Interviewer: The target is a YlbF family regulator from Gemmatimonadota, possibly just one domain of it. Its site is largely helical, mixing hydrophobic and charged side chains.

Target: MQHWNDSSSPMCKWAMNTRGLNSPSQKEMYEMAGIFDMAKDLGNALARTDEYQNLKRASDAAEEDRDLVDLKNRIQSIESELQASLQSGQEPSEELKSSYAKTAEELQAMPAFQRVIAAQTNFEKIMYKVNETVAKGIEEGAQSRIIIAS

Starting binder: QTAEELVESLASGDPDSPEEFERYVSLNAGFDWALFYLGELLRIALLREDDADKRERIAAYIRYLSRRRGWSF

Co-folded model of the target and the binder:
């Protein structure tokens, strides 16, 4: 009984596998569902990469590092003071600027912060390659057959 | 494009910077540490900038980033 209900739920992809001939044209429905279905599959594959998993792990570790979280909170507090000074049109004091620079330097020197930024940079390289590959696919598709139900 | 390169482009007043900023923020939506780091780089650039027009441009990006991160109203 619940197996039948599960068959009609996310696995069926109701928004992406519609077969109605009297709704929007069947070809239009398949074309839109195909693109978004592939995008979801790409997202799932990206989540399984070592780069994403390292980023997730580094991010979770950073959230659990009390010294790092304390520094983040300190710098956000100083940021509020900087924002108030800038909104008043006054130059922040040299003491406030020095405090912000020192706290930012301490934050950037923490290994847990360095790991999350490095992991983010590595994942961004993957996303760049994904974007480049999509662009090449568009170019090749534009050069391919015009009328094909491949 | 790294966050560092993006902030240099924003500070220089490159005409493509608003679109590049939007793309970076959109690509990094859900990555709180990346957006936090971008904010810190922008603030450092603001504090180092002597030109009032450039400071106001950088401040505008900081305000926009803060709104994107705090859209719980």

How should we read the results?

Designer: Structures and binding outcomes alike are computed predictions, with nothing measured. Each variant is built on the incumbent, the best design so far. Edited residues are the binder's, and the residues they contact are the target's.

Interviewer: What does W33→F/Y37→R do?

Designer: W33 nestles among target A62, L68, K72, F113 and V116 and hydrogen-bonds to E63, while Y37 touches F113 and I117. Predicted binding is weaker. No reliable pose emerges, perhaps because this hydrophobic patch suits large rings better than a charge.

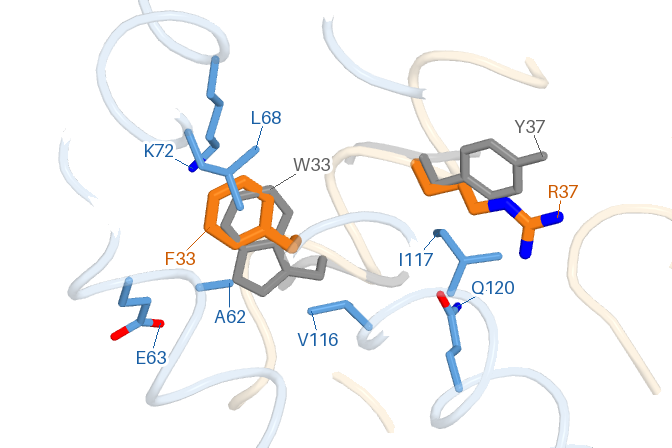
W33→F/Y37→R near target E63 and I117, with old side chains gray, new ones orange and target residues blue. The close-ups each come from a single predicted structure, whose polar contacts are dashed; the text counts only contacts that most of the models share.

Interviewer: And W33→R/A34→M/Y37→Q?

Designer: This replaces the same rings, plus A34, which rests against target Q120. Predicted binding is much weaker. The placement is uncertain, but polar replacements probably cover F113 poorly.

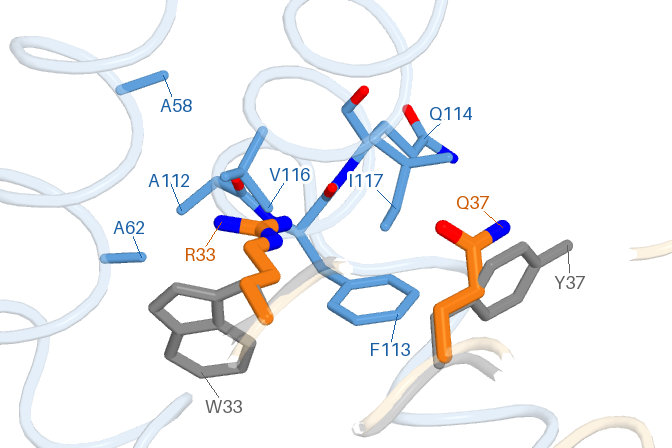
W33→R/Y37→Q overlaid on the incumbent's pose, near target F113, V116 and I117.

Interviewer: What about F31→L/F36→N?

Designer: F31, in a loop, touches target Y52, L55, Q120 and F123. F36, in the third helix, meets K72, I75, Q76, L107 and F113. The predicted effect is strongly negative. With no dependable pose, lost packing at two patches is only an inference.

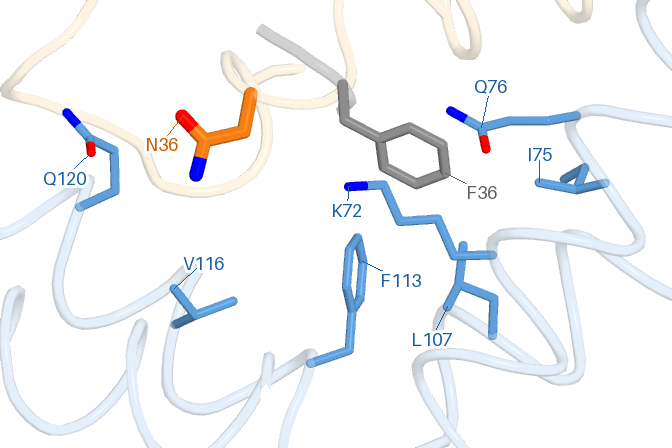
F36→N overlaid on the incumbent's pose, near target I75, L107 and F113.

Interviewer: How does L46→A/S66→T/R69→Q fare?

Designer: L46 touches target L86, while the other two, in the fourth helix, have no lasting contacts. The combination is predicted to be harmless, and the incumbent stays. Alanine still reaches L86, suggesting that leucine's bulk is dispensable there.

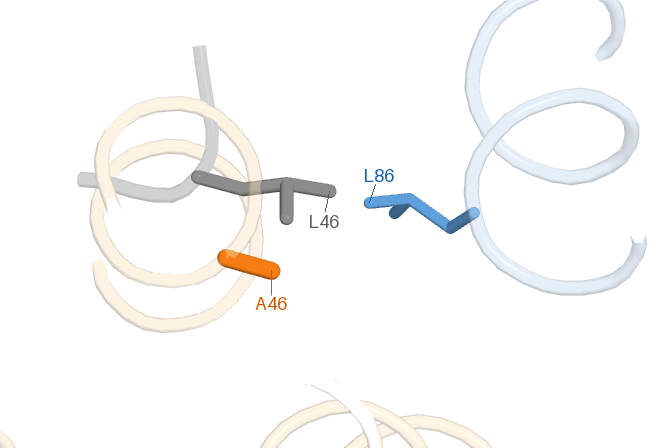
L46→A beside target L86.

Interviewer: And L46→R/L47→K?

Designer: Alongside L46's contact with target L86, L47 lies against L82, K97 and Y100. This variant is expected to be a weaker binder. Its pose is unresolved, though charges plausibly suit those target leucines poorly.

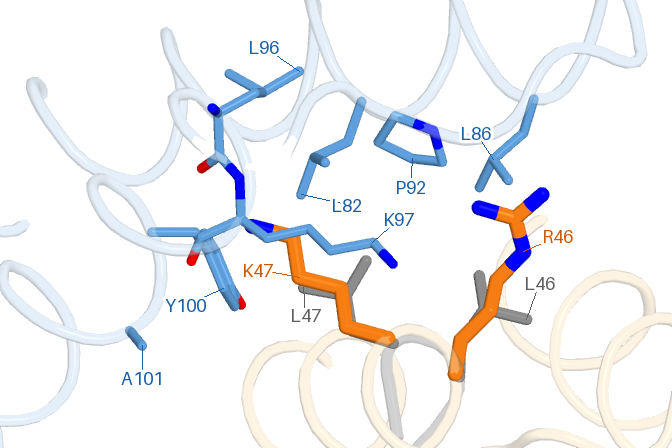
L46→R/L47→K overlaid on the incumbent's pose, near target L82, L86 and K97.

Interviewer: What happens with F36→S/I44→V?

Designer: F36 covers target I75 and L107, and I44 grazes Y100, A104 and Q108. The pair is predicted to be harmful. No clear pose results, and the smaller side chains may leave hydrophobic surface uncovered.

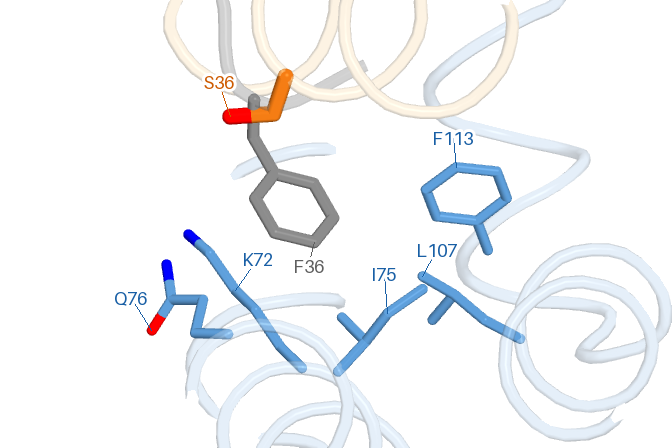
F36→S near target I75, L107 and F113.

Interviewer: What about F31→I/F36→W?

Designer: These replace the rings against target L55 and I75, respectively. Predicted binding is far weaker. The placement is unreliable, but both replacements are hydrophobic, so shape probably matters too.

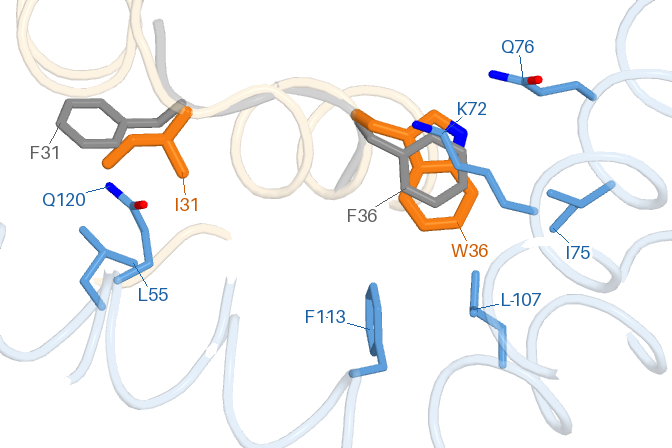
F31→I/F36→W near target L55, I75 and F113.

Interviewer: And Y24→H/N28→R/F31→L?

Designer: In the second helix, Y24 hydrogen-bonds to target E124 and N28 to Q120, which F31 also touches. The predicted effect is sharply negative. Disrupted hydrogen bonds could contribute, though there is no trustworthy pose to confirm that.

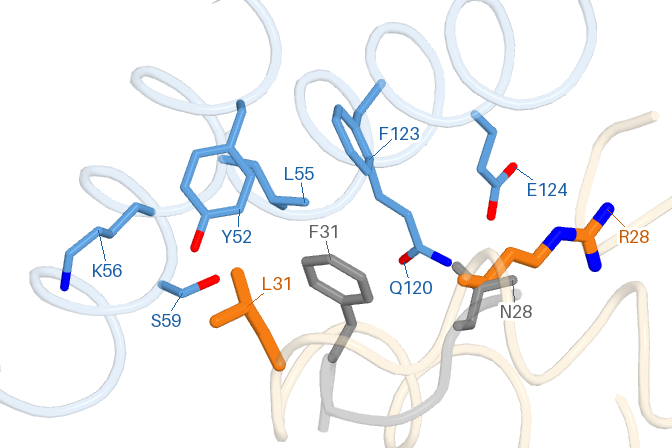
N28→R/F31→L near target L55, Q120 and E124.

Interviewer: How about L27→H/F36→S?

Designer: L27 only brushes target M127 and N131, whereas F36 sits against I75, L107 and F113. Predicted binding is weaker. The pose is uncertain; both variants with serine here suffer, which implicates it without isolating it.

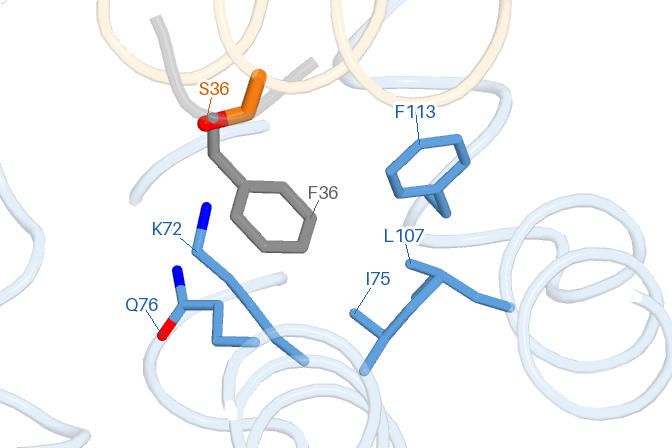
F36→S beside target K72, I75 and Q76.

Interviewer: What does A3→P/L47→F do?

Designer: A3, in the first helix, has no stable contact, and L47 meets target L82, K97 and Y100. Predicted binding is stronger, making this the incumbent. F47 keeps those partners and may fill the space better, although proline could contribute. Elsewhere, binder N28 gains contact with E124, and F36 loses Q76.

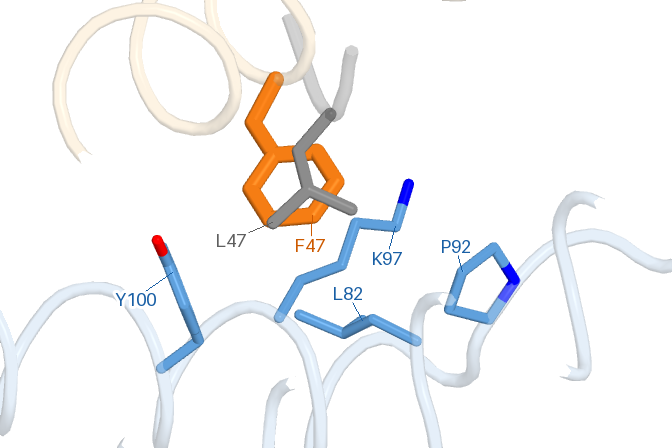
L47→F among target L82, K97 and Y100.

Interviewer: And W33→D/F73→E?

Designer: W33 occupies the patch around target L68 and F113, and the terminal F73 touches Q83. The variant is expected to be a much weaker binder. D33 forms a salt bridge with K72 and retains F113 and V116, but loses A62 and L68, while E73 has no steady partner. Binder R48 gains a salt bridge to E105, and Y24 loses its hydrogen bond. The new charge pairs apparently cannot offset the losses.

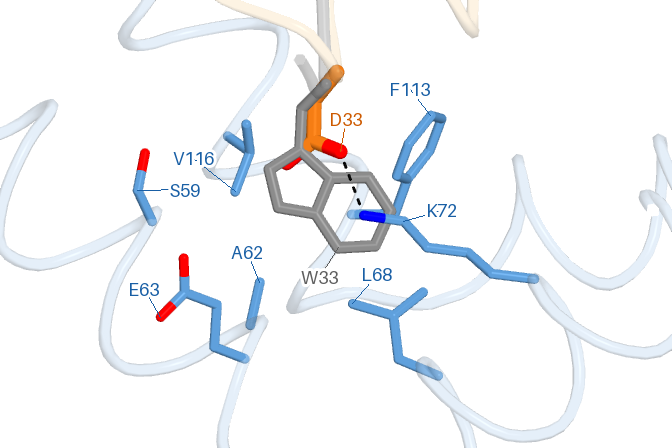
W33→D near target L68, K72 and F113.

Interviewer: What about F31→H/W33→F/W71→R?

Designer: F31 touches target L55, Q120 and F123, W33 covers the L68 patch, and W71, in the tail, skims E79 and Q83. Predicted binding is much weaker. No pose is firm enough to show why.

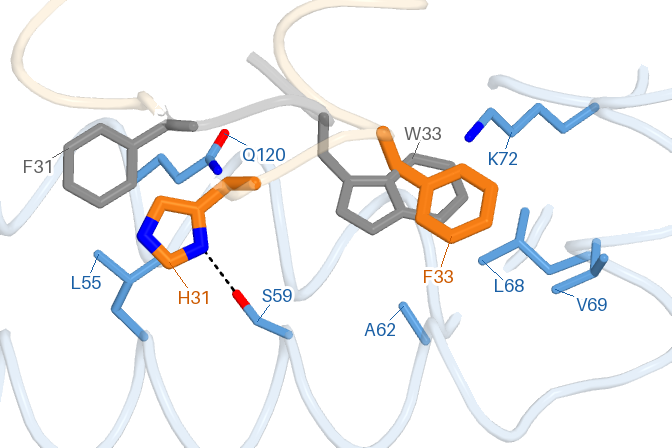
F31→H/W33→F near target L55, L68 and Q120.

Interviewer: And R23→K/F47→M?

Designer: R23 hardly reaches target Y128, while F47 rests on L82, K97 and Y100. This is predicted to be very harmful. The pose is unresolved, but flexible methionine may substitute poorly for a rigid ring.

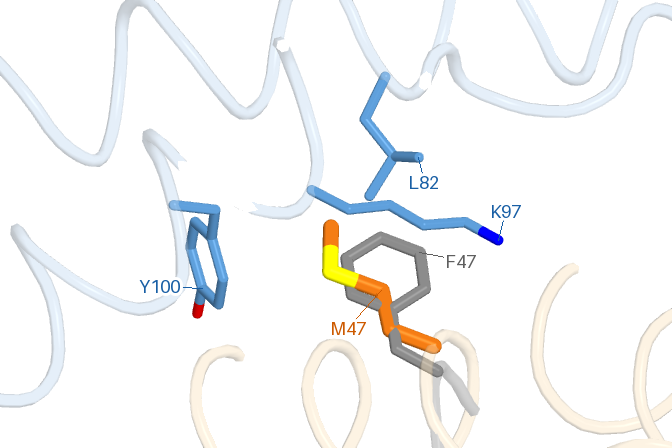
F47→M among target L82, K97 and Y100.

Interviewer: How does F31→H/G39→E/R43→I compare?

Designer: F31 contacts target L55, Q120 and F123, G39 grazes Y100, and R43 forms a salt bridge with E79. Predicted binding is about unchanged, so the incumbent stays. H31 loses F123 but hydrogen-bonds to Q120, E39 sits near the like-charged E79, and I43 touches E79 and Y100 without the bridge. Gains and losses may cancel.

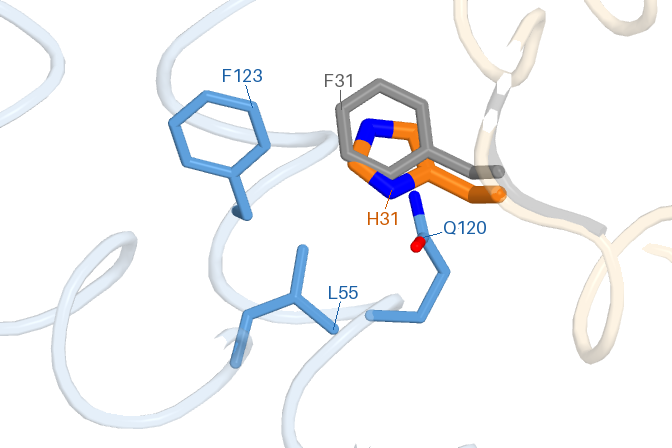
F31→H beside target L55, Q120 and F123.

Interviewer: What of Y24→V/D32→L/E40→Y?

Designer: Y24 hydrogen-bonds to target E124, D32 brushes K72, and E40 lies against I75. The predicted effect is strongly negative. No reliable placement emerges; valine cannot keep that hydrogen bond, and tyrosine might crowd position 40.

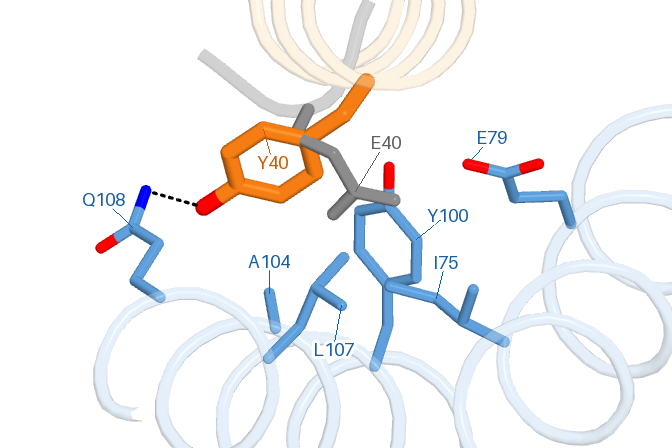
E40→Y near target I75, E79 and Y100.

Interviewer: And E40→I/F73→N?

Designer: E40 touches target I75, and F73 touches Q83. The predicted effect is positive, and both edits join the incumbent. I40 reaches I75 and Y100, and binder I44 now settles against Y100 and A101. N73 has no steady partner, and Y24 loses its hydrogen bond. Isoleucine probably suits this hydrophobic surface better than an acid, especially with target E79 nearby.

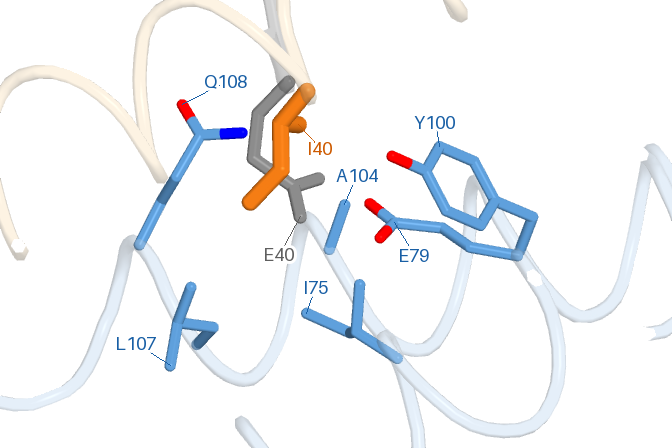
E40→I near target I75, E79 and Y100.

Interviewer: What about F31→H/I44→L/W71→R?

Designer: F31 meets target L55, Q120 and F123, I44 meets Y100 and A101, and W71 now has no lasting contact. The set is predicted to be helpful and is carried forward. H31 loses F123, L44 keeps the same partners, and R71 grazes Q76. These contacts don't explain the gain. Still, the earlier variant pairing H31 and R71 with F33 fared badly, so context seems to matter.

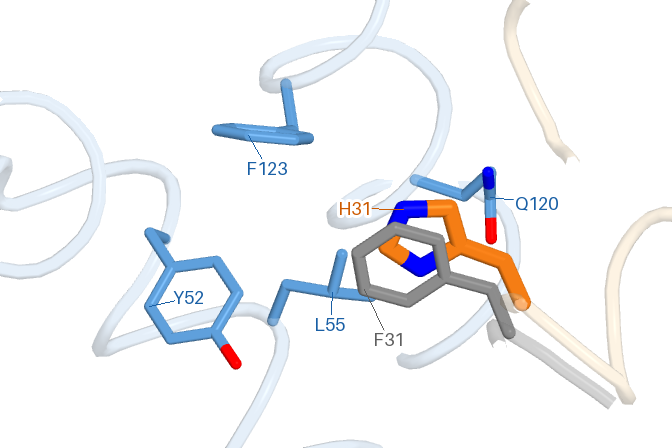
F31→H near target Y52, L55, Q120 and F123.

Interviewer: How does W33→F/F36→I fare?

Designer: W33 covers the target's L68 patch and hydrogen-bonds to E63, while F36 touches K72, I75 and L107. The predicted effect is roughly neutral, and the incumbent stays. F33 keeps every partner but E63, and I36 keeps only K72. Binder I40 trades Y100 for A104, and L27 and A34 lose contacts. The tolerance is hard to explain from this, though the improved interface may absorb some losses.

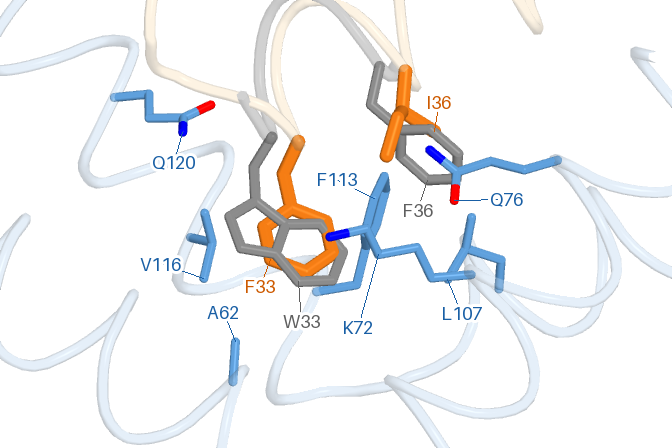
W33→F/F36→I near target A62, K72 and F113.

Interviewer: And R71→Y/N73→L?

Designer: These tail residues lightly touch target Q76 and Q83, respectively. Predicted binding is about the same, so neither edit is kept. Neither replacement holds a contact, suggesting that the tail contributes little.

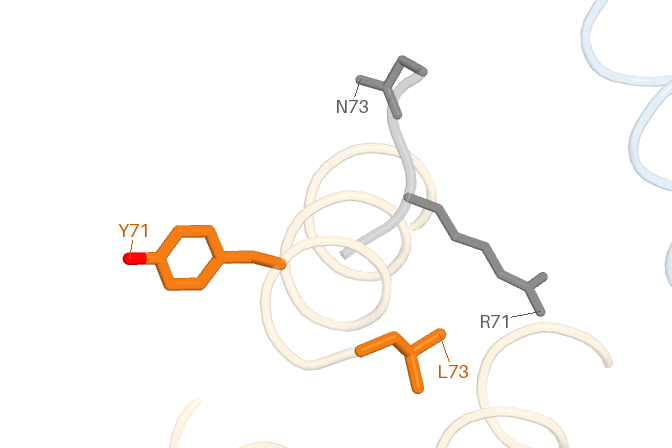
R71→Y/N73→L with the incumbent overlaid on the variant's pose and no target residue close enough to draw.

Interviewer: Which design is best overall?

Designer: The one carrying A3→P/F31→H/E40→I/I44→L/L47→F/W71→R/F73→N, which is expected to be a far stronger binder than the start.

Final binder: QTPEELVESLASGDPDSPEEFERYVSLNAGHDWALFYLGILLRLALFREDDADKRERIAAYIRYLSRRRGRSN

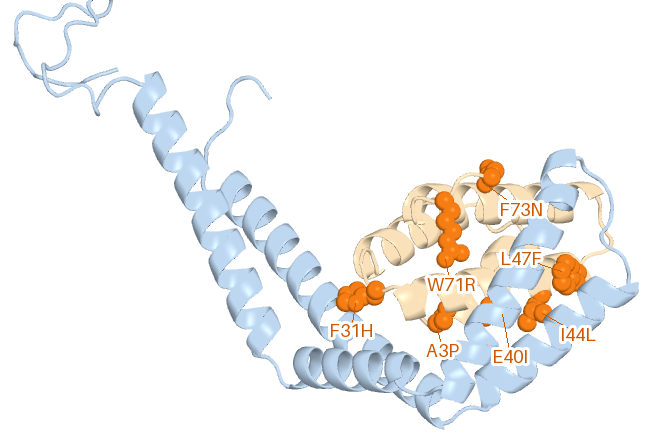
The final complex, with the target pale blue, the binder pale orange and side chains that differ from the start as orange spheres.

Interviewer: What does this target want from a binder?

Designer: The predictions favor a hydrophobic face along the binder's third helix. Aromatic W33, F36 and Y37 cover target L68, I75, F113 and I117, while aliphatic I40 and L44 and aromatic F47 gather around target Y100. Polar contacts flank that face, from binder N28 to Q120, R43 to E79 and R55 to E91. Binder position 31 accepts phenylalanine or histidine, and the tail is permissive.

The predictions disfavor charges at binder positions 33, 37 and 47, small polar residues at 36, aliphatic ones at 31, and methionine at 47. Variants replacing Y24 also fare badly. Because the edits all come in combinations, each of these preferences remains an inference.